Designing an antibody against a TusA-related sulfurtransferase

The site on this target, a TusA-related sulfurtransferase from Thalassotalea, mixes acidic and basic side chains with exposed aromatic and aliphatic ones. A binder has to cover the oily surfaces while compensating the polar groups for the water they lose.

Target sequence: MSILVWVYAMEYRYDGTQEKCPLPLVKTRVILNKMAQGDRCWVLLSDGGSKSDIPRYLKRKQIPHTITTLENNNIEIVITR

Starting antibody variable domains: VH: QVQLVESGGGVVQPGRSLRLSCAASGFTFSSYKMHWVRQAPGKGLEWVAVIWPDGNNKYYTDSVKGRFTISRDNSKNTLYLQMNTLRAEDTAVYYCARSEYGGFIITPRGMDVWGKGTTVTVSS VL: DIQMTQSPSSLSASVGDRVTITCRASQSIGRSLNWYQQKPGKAPKLLIYAASKLQSGVPSRFSGSGSGTDFTLTISSLQPEDFATYYCQQESWTKWTFGGGTKVEIK

The predicted pose of the binder on its target:
């Protein structure tokens, strides 16, 4: 039994505010493909297309996530595998 | 070497304004997020504001929203805090600090370099 | 908003003691938790980042653990120079919230 499986759940952070649709969705999918069960990802978005597309993708794939709207209209998405 | 130096503190009356500066040297200023953190006399640390490397993203603690403006001039390696409508509870030592800004996948890195602080006193 | 509850607010310990300080977040922050040391009249100094990673130049007697909501800073053998106030701090995009601090006194 390896204690490392419990202790080393990976946490990813992606600042997508410097990029426009479709690049944030592409990069989010890259991270999702790396994520094991129990891993989390925080994604920060500003682009209107990405703010629509990424939640829609996550919902369609039934990937658990929460969305918080920030004071400057950016959104933070916390994704759990 | 890597250095942050705050200036612009002083004694002011409530309702007045004050502008703090933080001069950076010894590193590529434009690659870092910059912060203001304050500490009231005998109290703990309170984060005030952050600004992204390009100046486009800014976030503030609730008690200063609408009154304080963080800004930066990357050509002068200088961080600013414009403090308007000052109140007694804004009395504190104000520190500037940097934190790394990563690329595609970012690990939290904290605030690794701090200035020595500048004192702001708001009193009648 | 994420609130950080740090305990104890103060403690007294002898040189050589194992000291444990805890920090609780009001919601999960993953491993986005940093620890700082502050001596009187000085700026804070980063000790631990990403919950458990030791900053360069920090003695190995300092260690951090935890993820999610519960985090611990441990000093394995307290030294006279460790007499300071310790702060935890969560790191998010929009808020960089500090805990209330733990003052560590020798004796």

Residues are numbered sequentially along each chain. All structures and outcomes here are computed predictions, and none has been checked by experiment. Each design is built from and compared with the current lead, initially the starting antibody.

What happens on changing light-chain Gly30 to Lys and light-chain Thr94 to Arg?

Result: The design is predicted to bind more weakly and is dropped. Gly30 grazes target Glu11 and Arg40, while Thr94 rests against target Leu70. The variant cannot be placed reliably on the target, so its contacts offer no explanation.

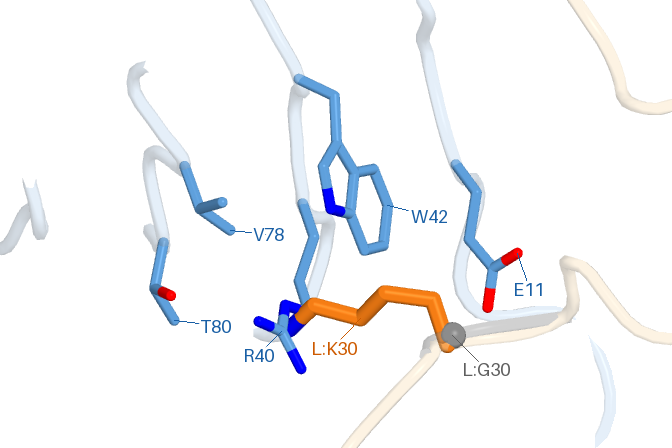
Light-chain Gly30 to Lys, overlaid on the earlier pose, with the old residue gray, the new one orange and target residues including Glu11, Arg40 and Trp42 blue. Only one of the repeated predictions is pictured each time, with dashes for its possible hydrogen bonds; the text counts only contacts that most of the models share.

What does heavy-chain Asp54 to Ser do?

Result: Predicted binding is about the same, and the current lead stays. Asp54 only brushes target Gln18, and serine finds no lasting partner. A salt bridge appears between light-chain Glu91 and target Arg13 without evident benefit.

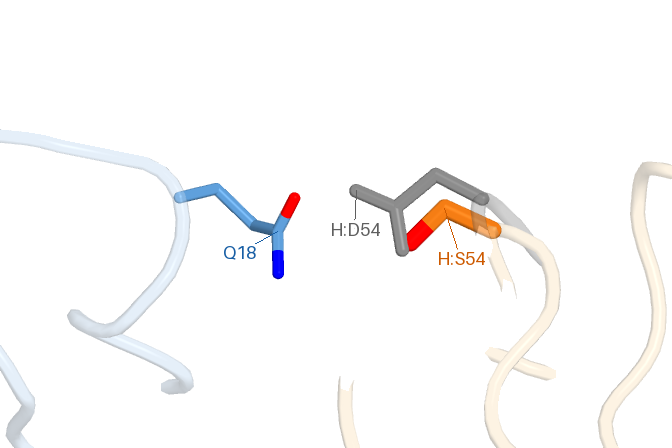
Heavy-chain Asp54 to Ser, with target Gln18.

How does heavy-chain Trp52 to Ile fare alongside light-chain Ile29 to Ser?

Result: The pair leaves predicted stability essentially unchanged and is not kept. Position 52 loses its hydrogen bond to target Asp15, while position 29, previously without a steady contact, gains a backbone hydrogen bond to target Arg13. The two effects may cancel.

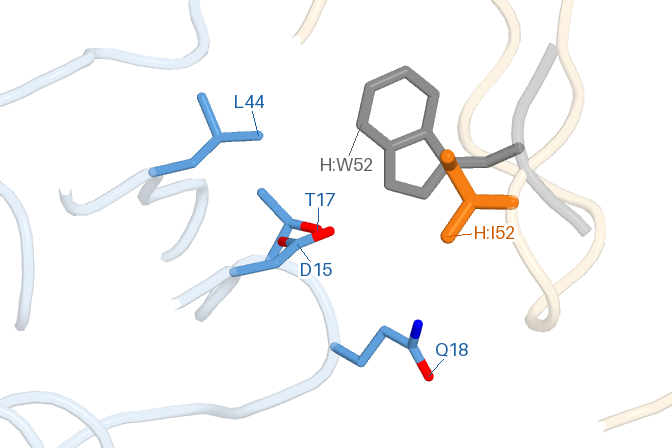
Heavy-chain Trp52 to Ile, with target Asp15, Thr17, Gln18 and Leu44.

What follows from heavy-chain Phe104 to Asp, in the CDR-H3 loop?

Result: The design is predicted to bind about as tightly, so phenylalanine stays. Its ring lies against target Tyr14, Lys27, Val30 and Ile31. Aspartate keeps the first two contacts, adding a salt bridge to Lys27 and a backbone hydrogen bond to target Asp15. These gains plausibly offset the lost nonpolar contact and the like charge of nearby target Glu19.

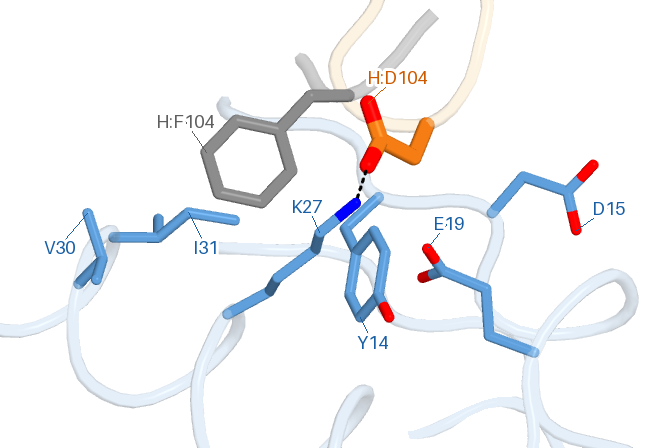
Heavy-chain Phe104 to Asp, with target Tyr14, Asp15, Glu19, Lys27, Val30 and Ile31.

What about light-chain Ile29 to His, in CDR-L1?

Result: This replacement is predicted to stabilize the complex greatly, and the design becomes the current lead. Unlike isoleucine, histidine makes a backbone hydrogen bond to target Arg13. Serine makes that bond too, in a pair that brings no gain, so the bond alone may not explain so large an effect.

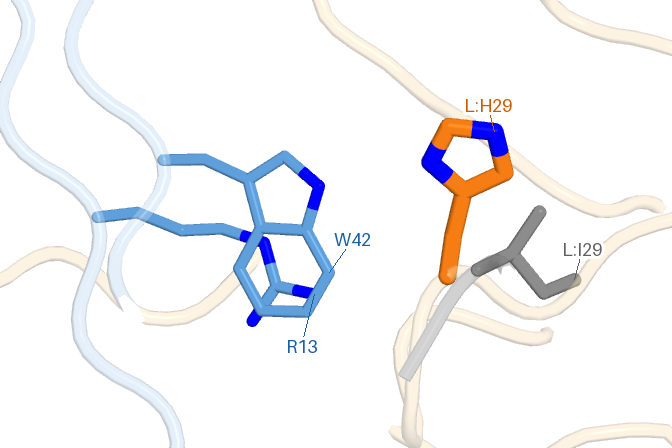
Light-chain Ile29 to His, with target Arg13 and Trp42.

How does the complex respond to heavy-chain Tyr59 to His with heavy-chain Gly103 to Asn?

Result: Weaker binding is predicted, and neither is kept. In CDR-H2, Tyr59 lies against target Glu71 and Asn72 and hydrogen bonds to Asn72 and Asn74, whereas histidine only bonds to Glu71. Asn103 adds a backbone bond to target Asp15, which glycine merely skims. The losses around position 59 may outweigh that gain.

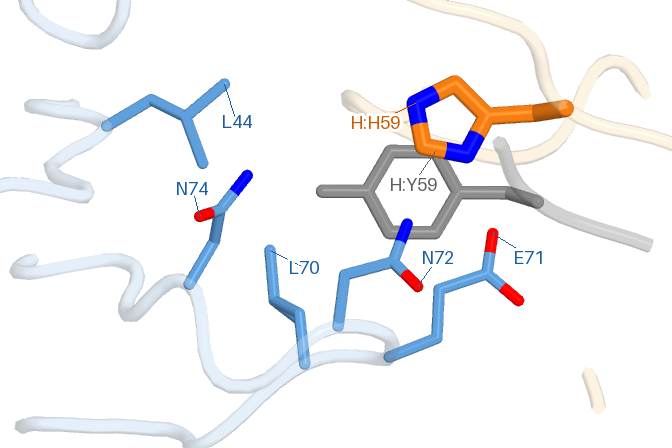
Heavy-chain Tyr59 to His, with target Leu70, Glu71, Asn72 and Asn74.

What is the effect of heavy-chain Asn57 to Tyr, also in CDR-H2?

Result: Predicted binding hardly moves, so asparagine remains. Its hydrogen bonds to target Asn72 and Asn74 give way to ring contacts with those residues and target Thr17, plus a hydrogen bond to target Ser46. This looks like an even trade.

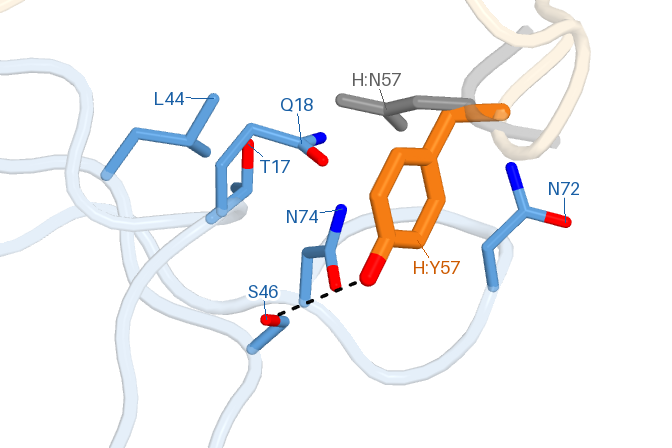
Heavy-chain Asn57 to Tyr, with target Thr17, Ser46, Asn72 and Asn74.

What comes of pairing heavy-chain Asp54 to Asn with heavy-chain Phe104 to Tyr?

Result: Together they are predicted to destabilize the complex, and both are discarded. Asn54 turns a faint contact with target Gln18 into a hydrogen bond. Tyr104 bonds to the backbone of target Lys27 but loses target Val30. A hydroxyl may be costly to bury there, though neither replacement is tested alone.

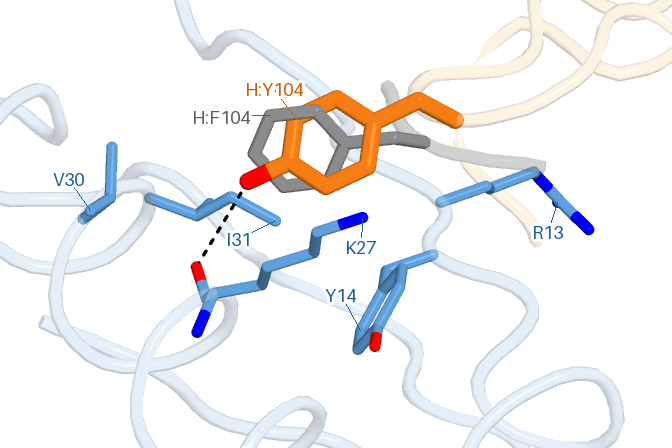
Heavy-chain Phe104 to Tyr, with target Tyr14, Lys27, Val30 and Ile31.

How does heavy-chain Tyr101 to Thr, in CDR-H3, turn out?

Result: The antibody is predicted to bind more weakly, so tyrosine stays. Its ring reaches target Asp15 and Gln18, while threonine, probably too short, holds no consistent contact.

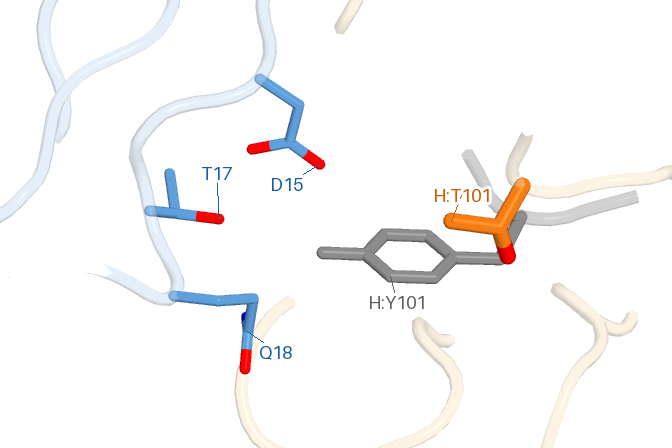
Heavy-chain Tyr101 to Thr, with target Asp15, Thr17 and Gln18.

What do heavy-chain Gly103 to Gln and light-chain Ser28 to Asn do together?

Result: Tighter binding is predicted, making this design the current lead. Gln103 settles against target Tyr14 and Asp15, which glycine hardly reaches, and hydrogen bonds to the Asp15 backbone and target Glu19. Asn28 turns a glancing contact with target Arg40 into hydrogen bonds. Either could be responsible, and neighboring contacts also rearrange, with light-chain His29 now meeting target Trp42.

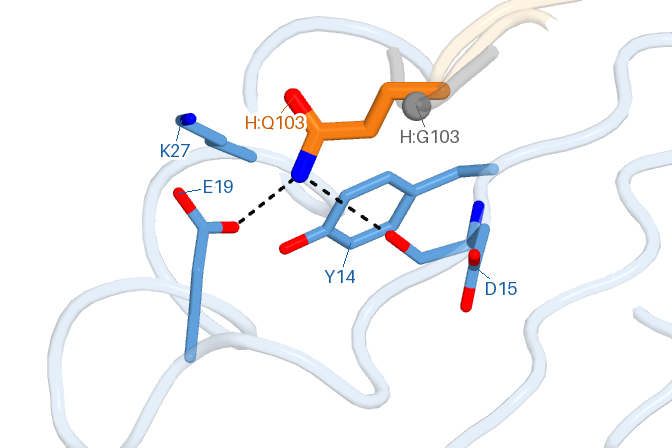
Heavy-chain Gly103 to Gln, with target Tyr14, Asp15, Glu19 and Lys27.

What if heavy-chain Tyr59 to Met accompanies heavy-chain Tyr101 to Phe?

Result: The combination is predicted to destabilize the complex, and both tyrosines stay. Met59 still touches target Leu70 and Glu71 but lacks the hydrogen bonds to target Asn72 and Asn74. Phe101 still touches target Asp15 but cannot bond to it. This suggests that at least one hydroxyl matters.

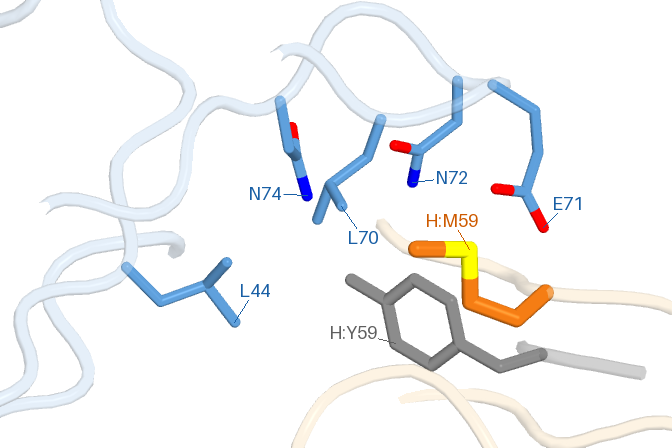
Heavy-chain Tyr59 to Met, with target Leu70, Glu71, Asn72 and Asn74.

Where does heavy-chain Tyr101 to Arg take the design?

Result: It is predicted to bind more weakly and is set aside. Arginine could in principle pair with target Asp15, tyrosine's partner, but it finds no stable contact. The antibody shifts, and heavy-chain Trp52, Asp54 and Asn57 lose hydrogen bonds to target Asp15, Gln18 and Thr17, respectively.

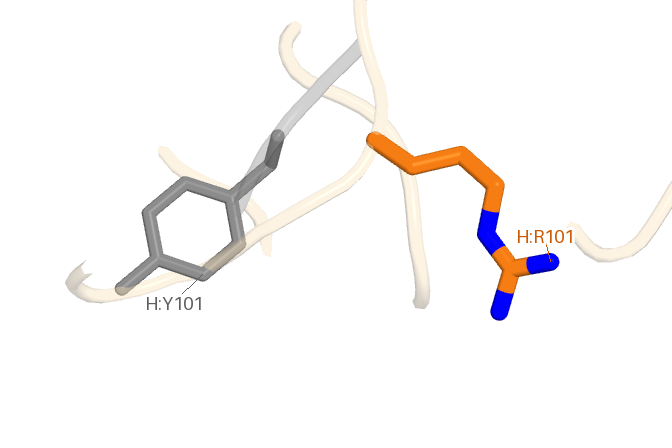
Heavy-chain Tyr101 to Arg, with the earlier antibody overlaid on the new pose.

What changes with heavy-chain Pro108 to Leu, further along CDR-H3?

Result: Leucine is predicted to stabilize the complex and joins the current lead. Both residues lie against target Arg13, but now heavy-chain Ile105 also presses against that arginine and heavy-chain Ile106 gains a backbone hydrogen bond to it. Removing proline's constraint may let the loop fit better, although light-chain contacts with target Leu70 and Glu76 are lost.

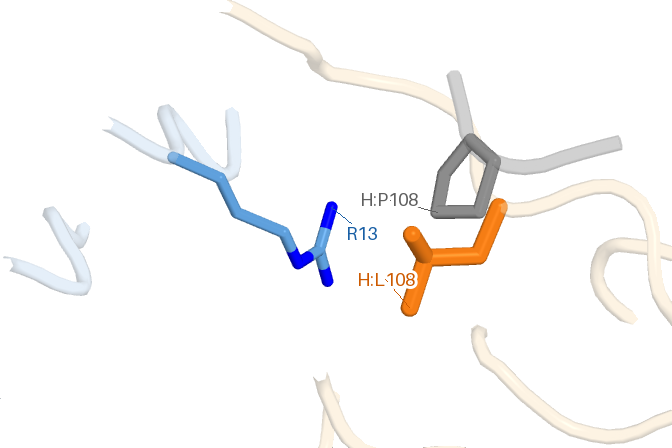
Heavy-chain Pro108 to Leu, with target Arg13.

How does heavy-chain Phe104 to Arg compare?

Result: This design is predicted to bind far more weakly and is rejected. The ring's contacts with target Tyr14, Lys27 and Ile31 vanish, leaving a faint touch on target Arg13, and heavy-chain Gln103 loses its hold on target Tyr14 and Glu19. Since aspartate is tolerated here in an earlier design, repulsion from Lys27 is a likelier cause than polarity itself.

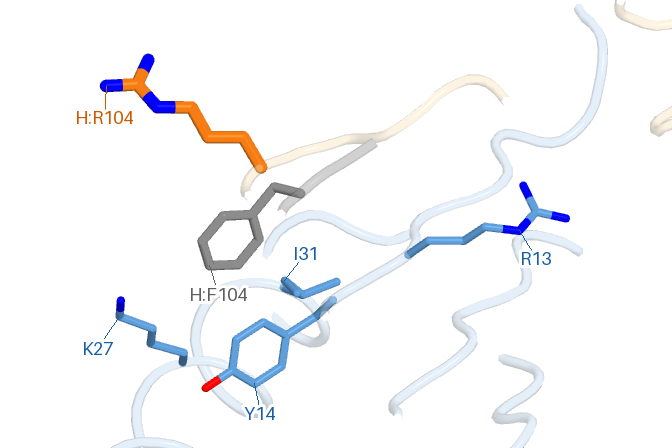
Heavy-chain Phe104 to Arg, with target Arg13, Tyr14, Lys27 and Ile31.

What happens with heavy-chain Tyr59 to Asp plus light-chain Asn28 to Asp?

Result: The pair is predicted to destabilize the complex, so the current lead stands. Asp28 exchanges a backbone hydrogen bond to target Arg40 for a salt bridge. Asp59 gives up tyrosine's contacts with target Leu70, Glu71 and Asn72 and puts negative charge beside Glu71, probably the greater effect.

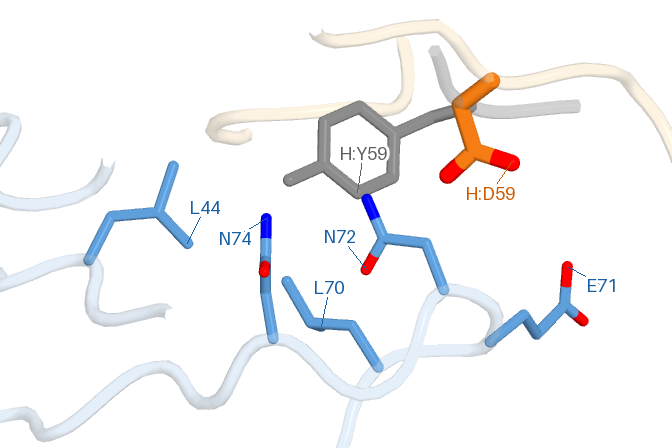
Heavy-chain Tyr59 to Asp, with target Leu70, Glu71, Asn72 and Asn74.

How do heavy-chain Thr107 to Ile and heavy-chain Leu108 to Trp fare?

Result: Predicted stability is much the same, and neither is adopted. Position 107 still only grazes target Arg13, and position 108 still leans on it. New light-chain contacts with target Trp42 and Leu70 bring no clear advantage.

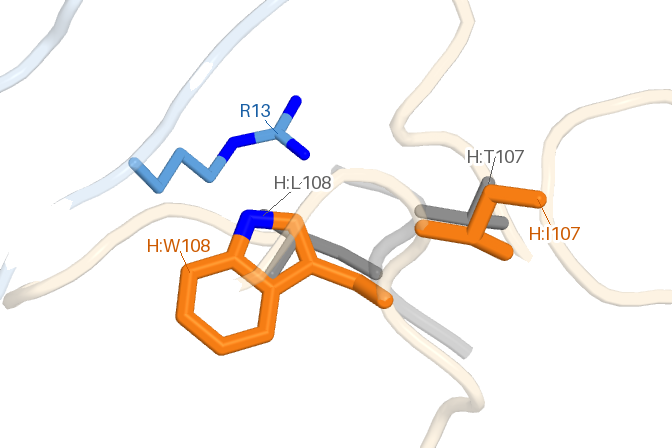
Heavy-chain Leu108 to Trp and Thr107 to Ile, with target Arg13.

The best design overall carries light-chain Ser28 to Asn and Ile29 to His, with heavy-chain Gly103 to Gln and Pro108 to Leu. It is predicted to bind far more tightly than the starting antibody, and its interface is modelled with confidence.

Final sequences: VH: QVQLVESGGGVVQPGRSLRLSCAASGFTFSSYKMHWVRQAPGKGLEWVAVIWPDGNNKYYTDSVKGRFTISRDNSKNTLYLQMNTLRAEDTAVYYCARSEYGQFIITLRGMDVWGKGTTVTVSS VL: DIQMTQSPSSLSASVGDRVTITCRASQNHGRSLNWYQQKPGKAPKLLIYAASKLQSGVPSRFSGSGSGTDFTLTISSLQPEDFATYYCQQESWTKWTFGGGTKVEIK

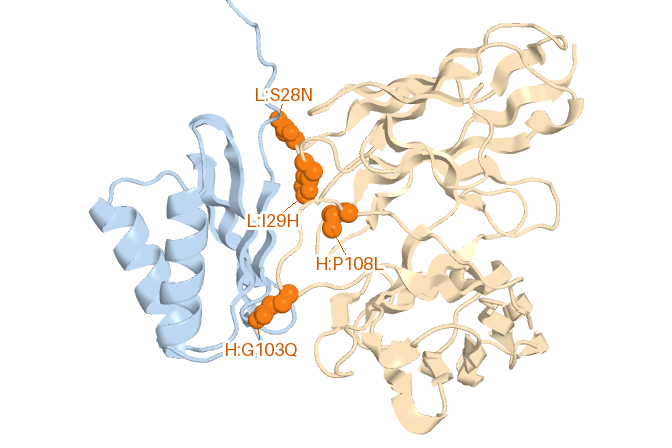
The final complex, with the target pale blue, the antibody pale orange and side chains that differ from the start as orange spheres.

The predictions favor a binder whose CDR-H3 follows target Arg13, Tyr14 and Asp15, combining backbone hydrogen bonds with close side-chain contact. On the heavy chain, they favor tyrosine at 101 to reach target Asp15, phenylalanine at 104 against target Tyr14, Lys27 and Ile31, and leucine at 108 beside target Arg13. Aspartate at 104 and, within a pair, tryptophan at 108 do about as well. Heavy-chain Gln103 and Tyr59 appear to supply useful reach and hydrogen bonding, though that evidence comes from paired replacements.

On the light chain, the predictions most clearly favor histidine at 29, with possible help from asparagine at 28 near target Arg40. Light-chain Trp93 covers a broad stretch of the site but is never varied. The replacements to avoid are arginine at heavy-chain 101 or 104, a short side chain such as threonine at 101, and probably an acid at heavy-chain 59 beside target Glu71. A new hydrogen bond or salt bridge does not by itself ensure tighter predicted binding, so weigh each against the contacts given up.